The target is a Knr4/Smi1-like domain-containing protein from Corallococcus.

Target sequence: MRIEEFRPALEKAASRIGMEIHFGPGATQEALDACEQRLGVTFPVSVRRFYAAHDGLRVEAPSLVIRPLEELVLAPGGRLPFADFDFQHTVAFAMGAVNAAGEWDLVNAETGFQVTLTMASFWSNKVFAWVMRQRRIWAEEHLAGARMQVFLGRRT

Starting minibinder sequence: MSKDNEELLKKLRKEFEKDFEEEFKALKAYLKSSGNPDKFVKRIIDLELDFEEVWEALKEVLLEP

The predicted pose of the binder on its target:
Amino acid sequence: MRIEEFRPALEKAASRIGMEIHFGPGATQEALDACEQRLGVTFPVSVRRFYAAHDGLRVEAPSLVIRPLEELVLAPGGRLPFADFDFQHTVAFAMGAVNAAGEWDLVNAETGFQVTLTMASFWSNKVFAWVMRQRRIWAEEHLAGARMQVFLGRRT
Amino acid sequence: MSKDNEELLKKLRKEFEKDFEEEFKALKAYLKSSGNPDKFVKRIIDLELDFEEVWEALKEVLLEP
Repeated sequence: MRIEEFRPALEKAASRIGMEIHFGPGATQEALDACEQRLGVTFPVSVRRFYAAHDGLRVEAPSLVIRPLEELVLAPGGRLPFADFDFQHTVAFAMGAVNAAGEWDLVNAETGFQVTLTMASFWSNKVFAWVMRQRRIWAEEHLAGARMQVFLGRRT
Repeated sequence: MSKDNEELLKKLRKEFEKDFEEEFKALKAYLKSSGNPDKFVKRIIDLELDFEEVWEALKEVLLEP
């Protein structure tokens, strides 16, 4: 799983900007099976690999919480909320269908808008952006939404 | 910056590009099934902005004097 490849880089980046990241221990296959049985679902391989690497993740201020398996609770509309971003964005697995990547869509838990279509992209585009933007760039430029180009630092 | 950080950045660039391509491939399949090209274009623009933002921020943090 890409999390094992990205964890050292994520921890190094967070350390440099003074942000604390707490990784849960890897879930056992028994814990994954028990969660599937409790929820009445079959996790795609991408979801199983994610939780087998780390059963949850917590980033302190600004908060990002990836819920551990024991805290997963079904929501209406075939959604399984699993990640909470400090700005009141909750990301869920959309369990109604497997997409072209063989994964569940990752969606806004309340609206169903697609966030990403792969777990790998969720890591590299959303989690990294949250850790890096909110700590150093986003917090300073957040109040100026129309200044996204300035916020990105490339202004091209 | 240190040689270790340069090697890490090269590895991460390859992995980020791979993740972008996987997401883009899935988006193309979604468009073909949905028939909504405007939604597809918006998602591609958003994906490119996220990729470039993360990459530039990562370079800034990992570059060591």

All structures and binding outcomes described here are computational predictions, not measurements.

The first variant carries Glu23→Ala in the binder's first helix. The starting design cannot be placed reliably on the target, so the glutamate has no assignable partners. The variant is inferior by the score and also lacks a reliable placement, leaving the loss unexplained.

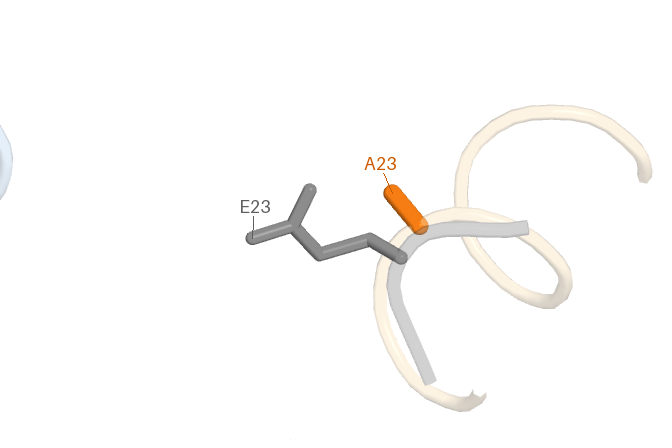
Glu23→Ala, with the old side chain gray and the new one orange; target residues, blue in close-ups, are too distant to appear here. These views use one predicted model apiece and draw its polar contacts as dashes; the description keeps to bonds found in a majority of the models.

Phe16→Trp + Glu23→Asn + Asp50→Ser + Val54→Phe enlarges a hydrophobic residue and removes a negative charge in each helix. This variant is predicted to bind more weakly, and its position on the target is still uncertain.

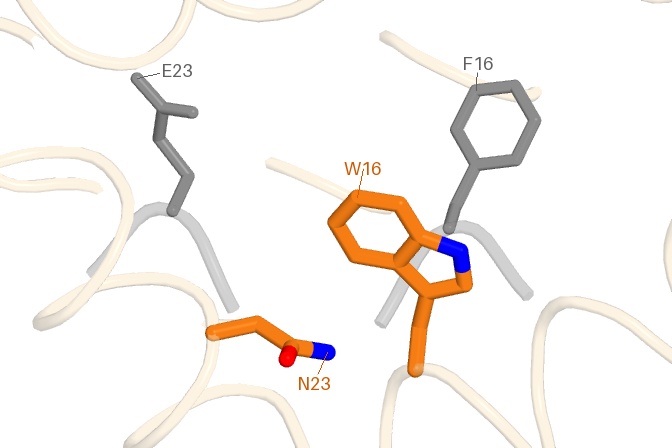
Glu23→Asn + Phe16→Trp, with no target residue near enough to draw.

Asn5→Arg + Glu23→Asp + Tyr30→Phe + Leu58→Ile adds a positive charge near the amino terminus and makes three conservative substitutions. The result is a predicted loss, with no dependable contacts to account for it.

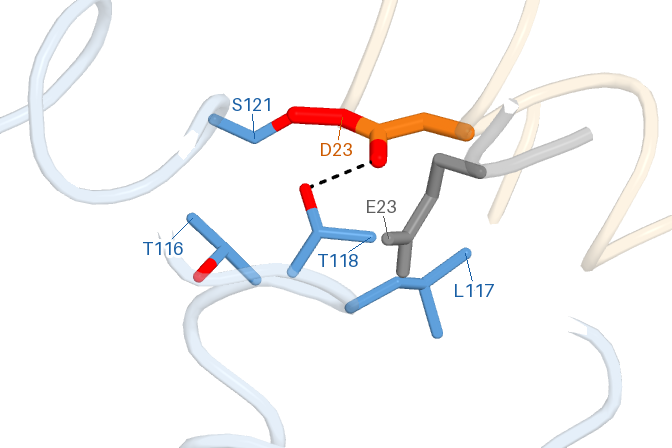
Glu23→Asp beside target Thr116, Leu117, Thr118 and Ser121.

Phe16→Leu + Glu52→Pro + Leu58→Val shrinks a hydrophobic side chain in each helix and puts proline in the second. It is inferior by the score, and no clear binding mode emerges. Proline may disturb the helix, although its effect is not isolated.

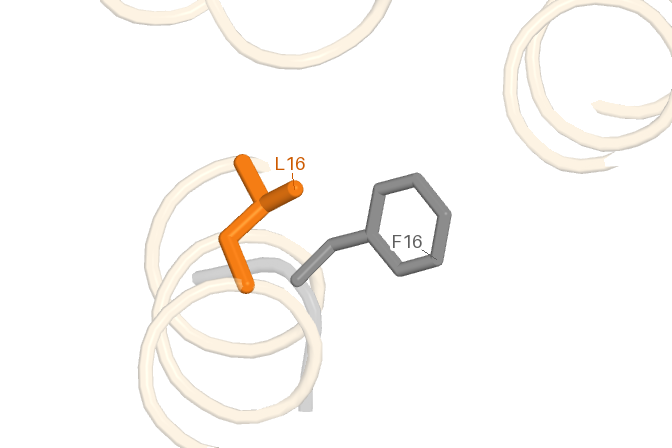
Phe16→Leu, with no target residue within drawing range.

Asn5→Asp + Leu8→Ile + Leu58→Tyr alters the start of the first helix and adds an aromatic ring to the second. Predicted binding weakens, but the complex is too uncertain to suggest why.

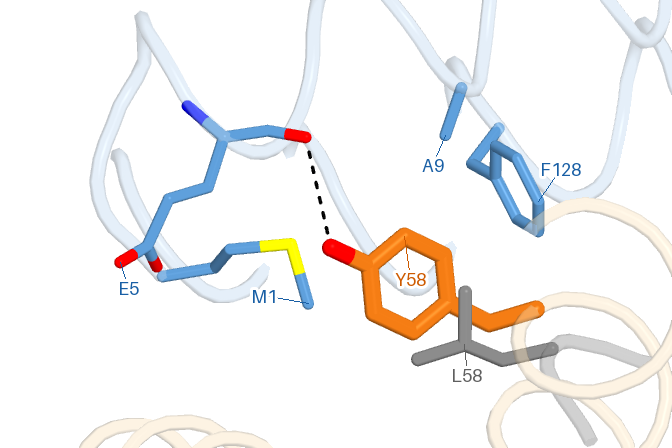
Leu58→Tyr with target Met1, Glu5, Ala9 and Phe128.

Phe51→Asp exchanges an aromatic residue of the second helix for a small acid. This is a predicted loss, again without a settled placement. Removing hydrophobic surface could harm either the binder's fold or its association with the target.

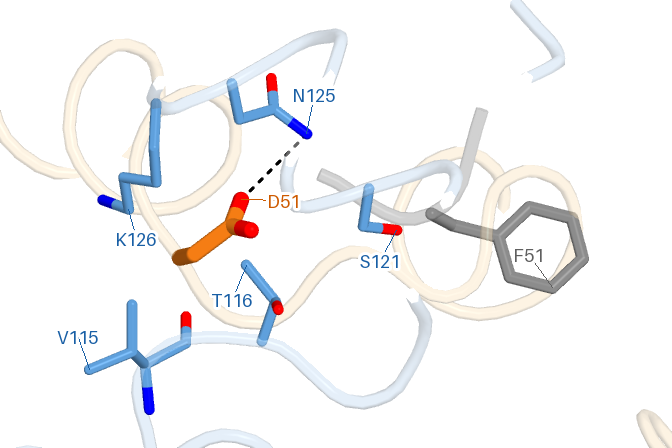
Phe51→Asp with target Val115, Thr116, Ser121, Asn125 and Lys126.

Glu23→Lys reverses a charge in the first helix. The variant is predicted to bind more weakly and yields no trustworthy contacts. Since alanine also loses here as a single mutation, glutamate itself appears to be useful.

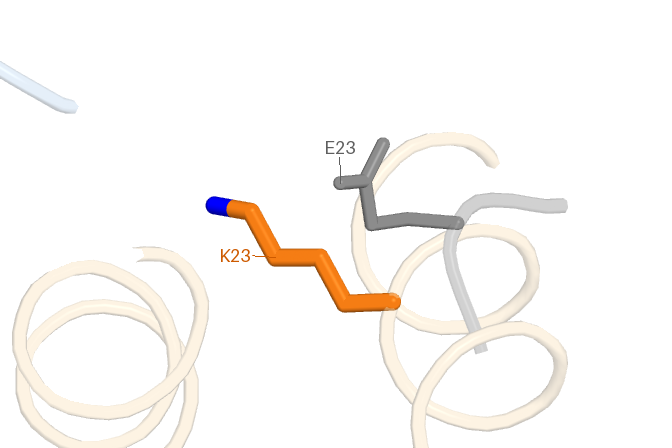
Glu23→Lys, with no target residue close enough to show.

Leu47→Ile moves a side-chain branch point in the second helix. The score is essentially unchanged, the binding mode stays unresolved, and the mutation is not kept.

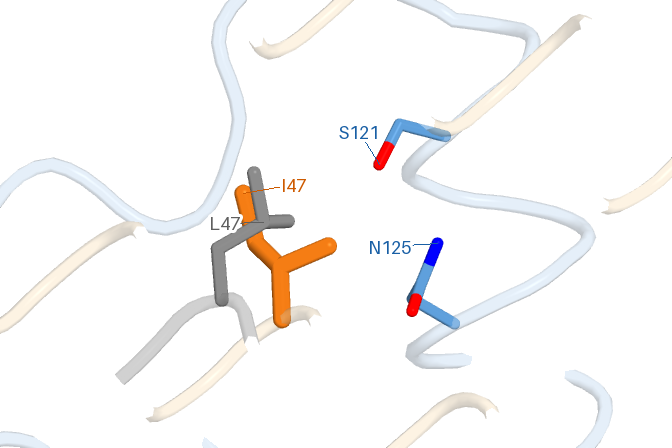
Leu47→Ile near target Ser121 and Asn125.

Lys18→Gln + Leu47→Ser + Leu49→Val + Asp50→Ser neutralizes a lysine in the first helix and trims three side chains in the second. It is inferior by the score, with no reliable interface to interpret. The starting design remains the parent sequence.

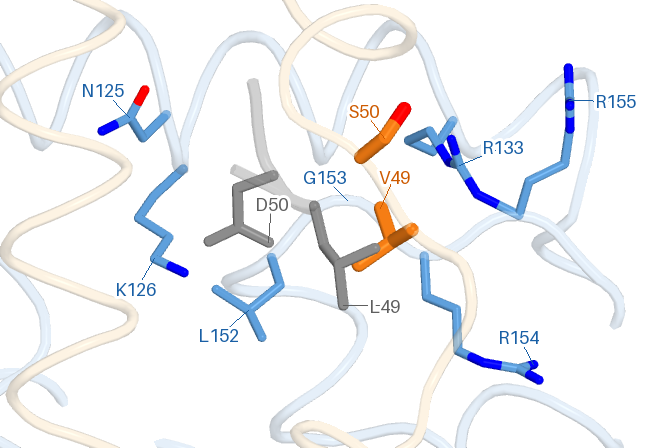
Leu49→Val + Asp50→Ser with target Asn125, Lys126, Arg133 and Leu152 through Arg155.

Tyr30→Lys replaces an aromatic residue of the first helix, whose partners are likewise undefined, with a flexible cation. The predicted gain is large. The binder now has a defined position, in which Lys30 forms a salt bridge with target Asp105 and rests against target Gln114 and Leu117. Lysine probably suits this site because its methylene groups can cover the leucine while its amine reaches the carboxylate, a charge pairing unavailable to tyrosine. This variant becomes the parent sequence.

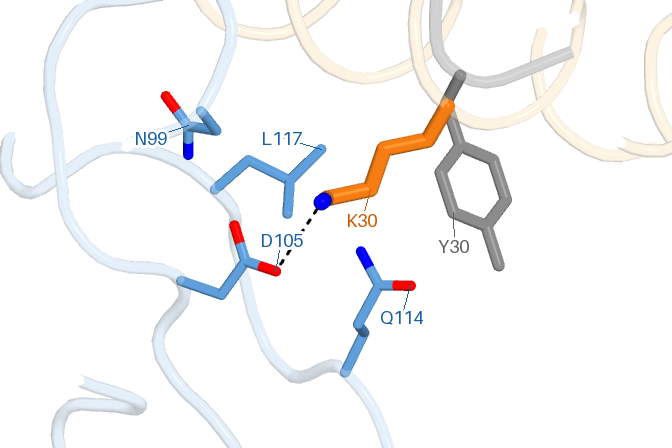
Tyr30→Lys with target Asn99, Asp105, Gln114 and Leu117.

Ala57→Met lengthens a second-helix residue that touches only target Met132. The variant is predicted to bind more tightly and is carried forward. Met57 keeps that contact and extends to target Phe128, Ala129 and Arg133, suggesting that its pliable side chain fills a largely nonpolar patch beyond alanine's reach. Elsewhere, binder Ile45 meets target Met148 and Phe151, binder Asp50 pairs with target Arg135, and binder Glu22 no longer lies near the like charge of target Glu103.

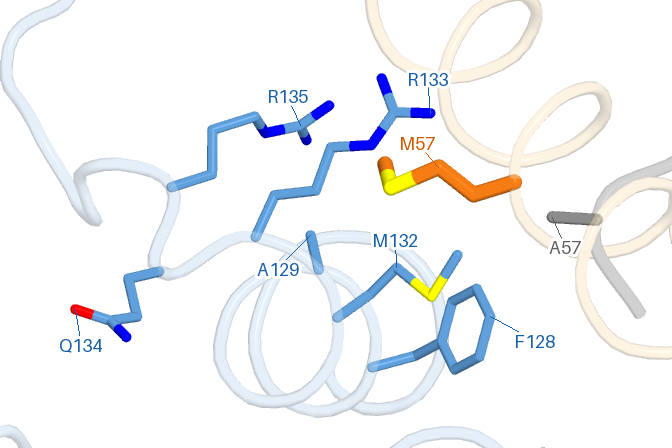
Ala57→Met with target Phe128, Ala129 and Met132 through Arg135.

Glu52→Ile + Val54→Thr + Leu62→Tyr changes the second helix. In the parent sequence, Val54 lies against target Ser124 and Asn125, while Glu52 only grazes target Arg154, as Leu62 does target Ala9 and Lys12. The variant is superior by the score and becomes the parent sequence.

Thr54 retains valine's packing, adds target Phe128, and hydrogen bonds to target Asn125 and Arg135. Tyr62 settles against target Ala9 and Lys12 and bonds to the backbone of the former, whereas Ile52 just brushes target Phe151. Binder Asp50 gains a salt bridge with target Lys126, although some hydrogen bonds elsewhere are lost. The new hydroxyl groups plausibly help by adding polar bonds without sacrificing packing, but no single mutation can be credited.

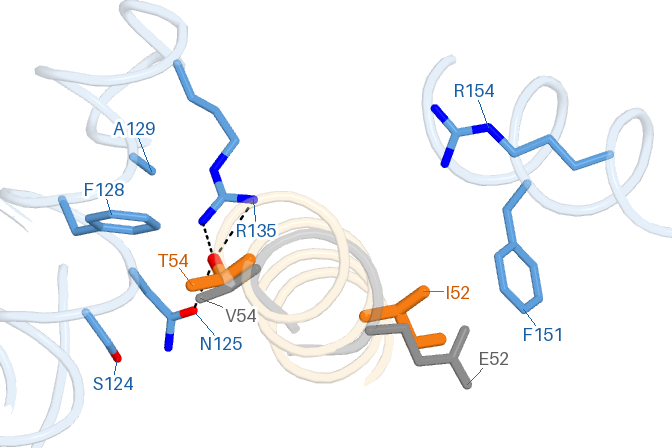
Val54→Thr + Glu52→Ile with target Ser124, Asn125, Phe128, Arg135, Phe151 and Arg154.

Arg43→Lys conserves the charge of a second-helix residue that leans on target Phe113. Predicted binding is about the same, and the parent sequence stands. Lys43 makes only marginal contact with target Gln114, so the arginine's packing seems to contribute little.

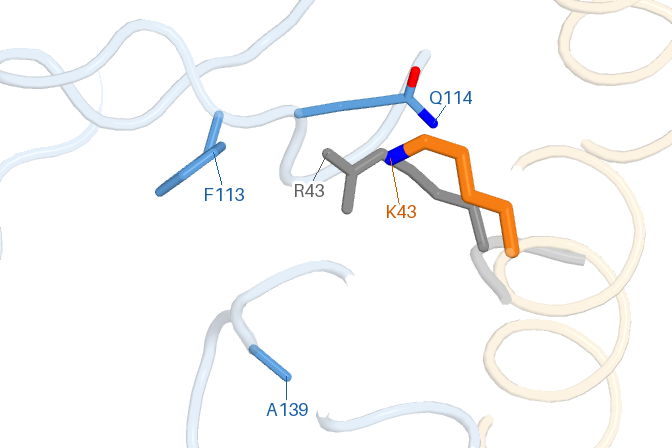
Arg43→Lys with target Phe113, Gln114 and Ala139.

Leu49→Ile alters a second-helix residue in contact with target Arg147 and Phe151. The variant scores about level with the parent sequence and is not adopted. Ile49 has no persistent partner, and binder Asp46 and Asp50 lose their salt bridges to target Arg147, while binder Lys11 gains one to target Glu5. The lost contacts may be dispensable or offset by the new one.

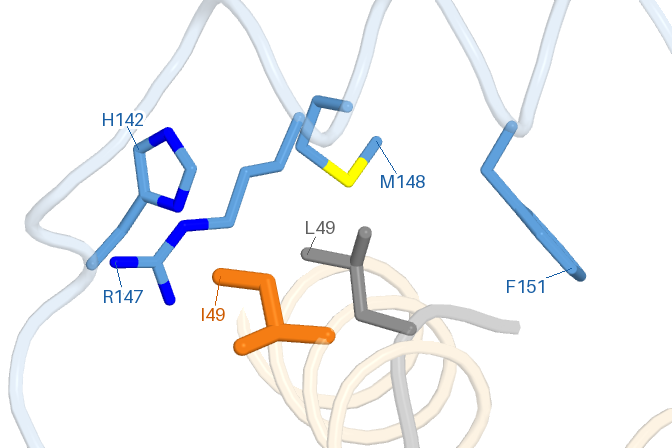
Leu49→Ile with target His142, Arg147, Met148 and Phe151.

Glu53→Asp shortens a second-helix acid that bridges target Arg135 and Arg147. There is no appreciable predicted change, so glutamate stays. Asp53 keeps only the bridge to target Arg135, again suggesting that the other arginine is an optional partner, though new hydrogen bonds from binder Arg43 to the target backbone may compensate.

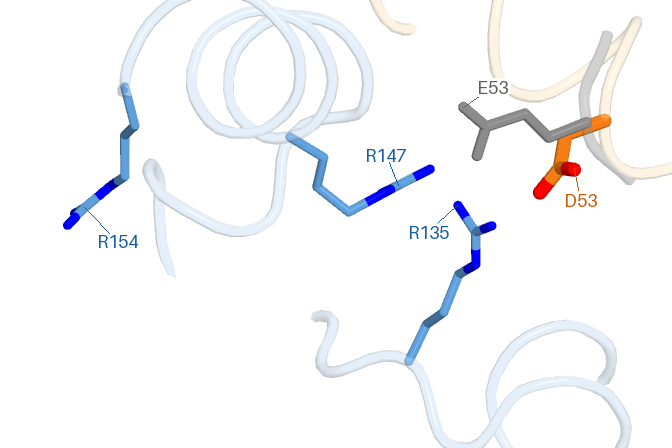
Glu53→Asp with target Arg135, Arg147 and Arg154.

Glu22→Ile + Leu31→Tyr + Arg43→Lys + Phe51→Tyr spans both helices. In the first, Glu22 touches target Ala101 and Thr118 and sits near the negative charge of target Glu103, while Leu31 has no consistent partner. In the second, Arg43 contacts target Phe113 and Phe51 contacts target Asn125. The combination is predicted to bind more tightly, and all four mutations enter the parent sequence.

Tyr51 hydrogen bonds to target Ser121 and also lies against target Asn125 and Phe151, while Tyr31 both packs against and bonds to target Gln114. Ile22 makes little contact but removes the like-charge pairing, and binder Arg13 and Phe16 now engage target Phe151. Added hydrogen bonds, reduced repulsion and better enclosure of that ring could each contribute. Lys43, now against target Gln114, was neutral alone and is a less likely cause.

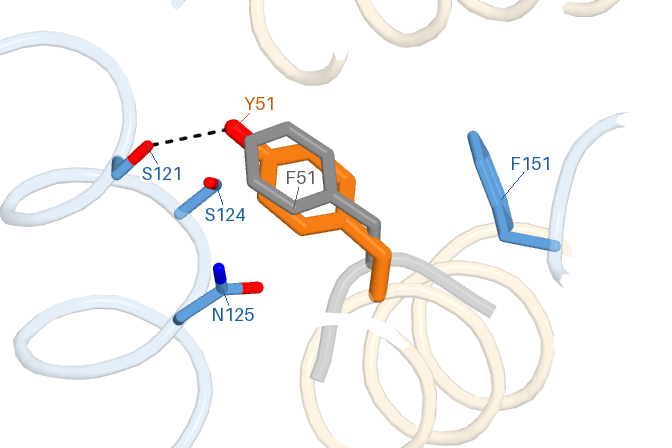
Phe51→Tyr with target Ser121, Ser124, Asn125 and Phe151.

Phe16→Tyr + Trp55→Val + Met57→Ile + Glu60→Trp changes four interface residues. Phe16, in the first helix, contacts target Met1, Phe6, Ser124 and Phe151. In the second, Trp55 touches target Phe151, Met57 covers the patch around target Met132, and Glu60 pairs with target Arg133. The outcome is a predicted loss, and the variant is discarded.

The binder shifts, with Tyr16 lying against target Ser124 and Asn125 and bonding to the latter. Val55 has no stable contact, Ile57 no longer reaches target Ala129, and Trp60 trades the salt bridge for contacts with target Arg16, Ile17 and Met132. Binder positions 13, 16 and 55 all release target Phe151, which may explain part of the loss.

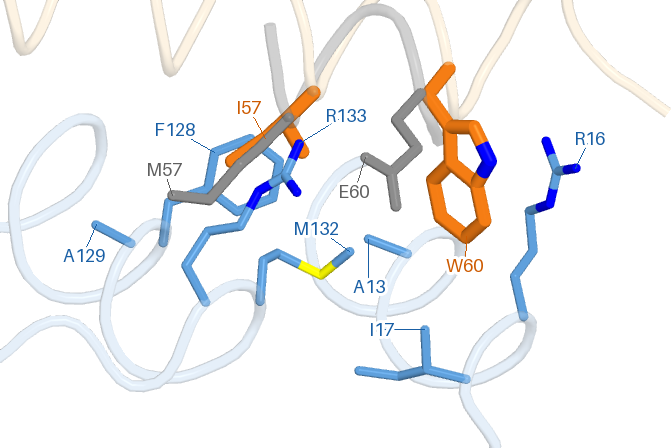
Met57→Ile + Glu60→Trp with target Arg16, Ile17, Phe128, Ala129, Met132 and Arg133.

Glu6→Ile + Tyr51→Asp + Ile52→Pro + Leu58→Val mainly concerns the second helix. Glu6 has no regular partner, but Tyr51 contacts target Ser121, Asn125 and Phe151, Ile52 now lies along target Gln149 through Phe151, and Leu58 meets target Phe6 and Phe128. The variant is far inferior by the score and can no longer be placed with confidence. Lost nonpolar packing and a proline-distorted helix are both plausible causes, consistent with earlier losses involving Asp51, Pro52 and Val58, but they cannot be separated here.

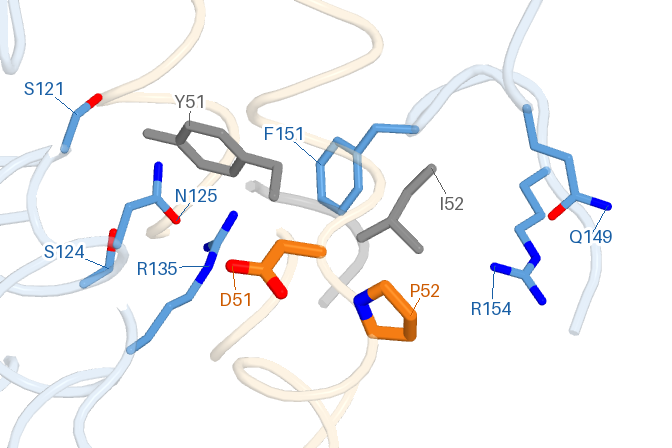
Tyr51→Asp + Ile52→Pro, overlaid on the earlier pose, with target Ser121, Asn125, Gln149 and Phe151.

Met1→Ser + Phe16→Leu + Glu17→Asp + Glu48→Ile affects the amino terminus and both helices. Binder Met1 makes no lasting contact, Phe16 sits among target Met1, Phe6, Ser124 and Phe151, Glu17 touches target Leu152, and Glu48 touches target Val150. Predicted binding is roughly unchanged, and the parent sequence is retained. Leu16 only skims target Met1 and Ser124, and the other new residues have no steady partners. Gains elsewhere, including a salt bridge from binder Asp46 to target Lys126, may compensate, but the contacts do not fully explain this tolerance.

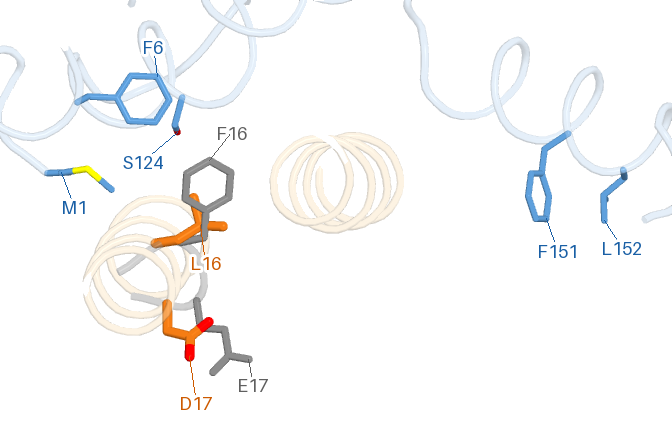
Phe16→Leu + Glu17→Asp with target Met1, Phe6, Ser124, Phe151 and Leu152.

The best design therefore carries Glu22→Ile + Tyr30→Lys + Leu31→Tyr + Arg43→Lys + Phe51→Tyr + Glu52→Ile + Val54→Thr + Ala57→Met + Leu62→Tyr. It is far superior to the starting design by the score, and its interface is predicted with confidence.

Final sequence: MSKDNEELLKKLRKEFEKDFEIEFKALKAKYKSSGNPDKFVKKIIDLELDYIETWEMLKEVYLEP

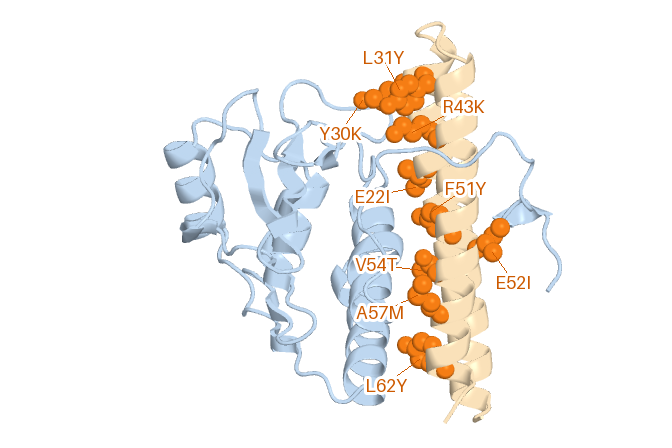
The final complex, with the target pale blue, the binder pale orange and side chains that differ from the start as orange spheres.

In the binder's first helix, the predictions favor lysine at position 30, opposite target Asp105 and Leu117, and glutamate at 23, which hydrogen bonds to target Thr118 and Ser121. In the second, they favor a long, flexible nonpolar residue at 57, where methionine joins binder Leu58 and Val61 around target Phe128. With support only from combined mutations, they also favor side chains that both pack and hydrogen bond: tyrosine at 31, 51 and 62 and threonine at 54, facing target Gln114, Ser121, Ala9 and Asn125, respectively. Aromatic or aliphatic residues at binder positions 16, 20, 51, 52 and 55 surround target Phe151, although some of this packing appears replaceable. Binder acids at 50, 53, 60 and 64 complement target Lys126, Arg135, Arg133 and Arg16, respectively.

Conservative changes at binder positions 43, 49 and 53 make little predicted difference. The predictions disfavor replacing binder Glu23 or placing aspartate at 51 and, less certainly, introducing proline into the second helix or shrinking its hydrophobic residues at 55 and 58.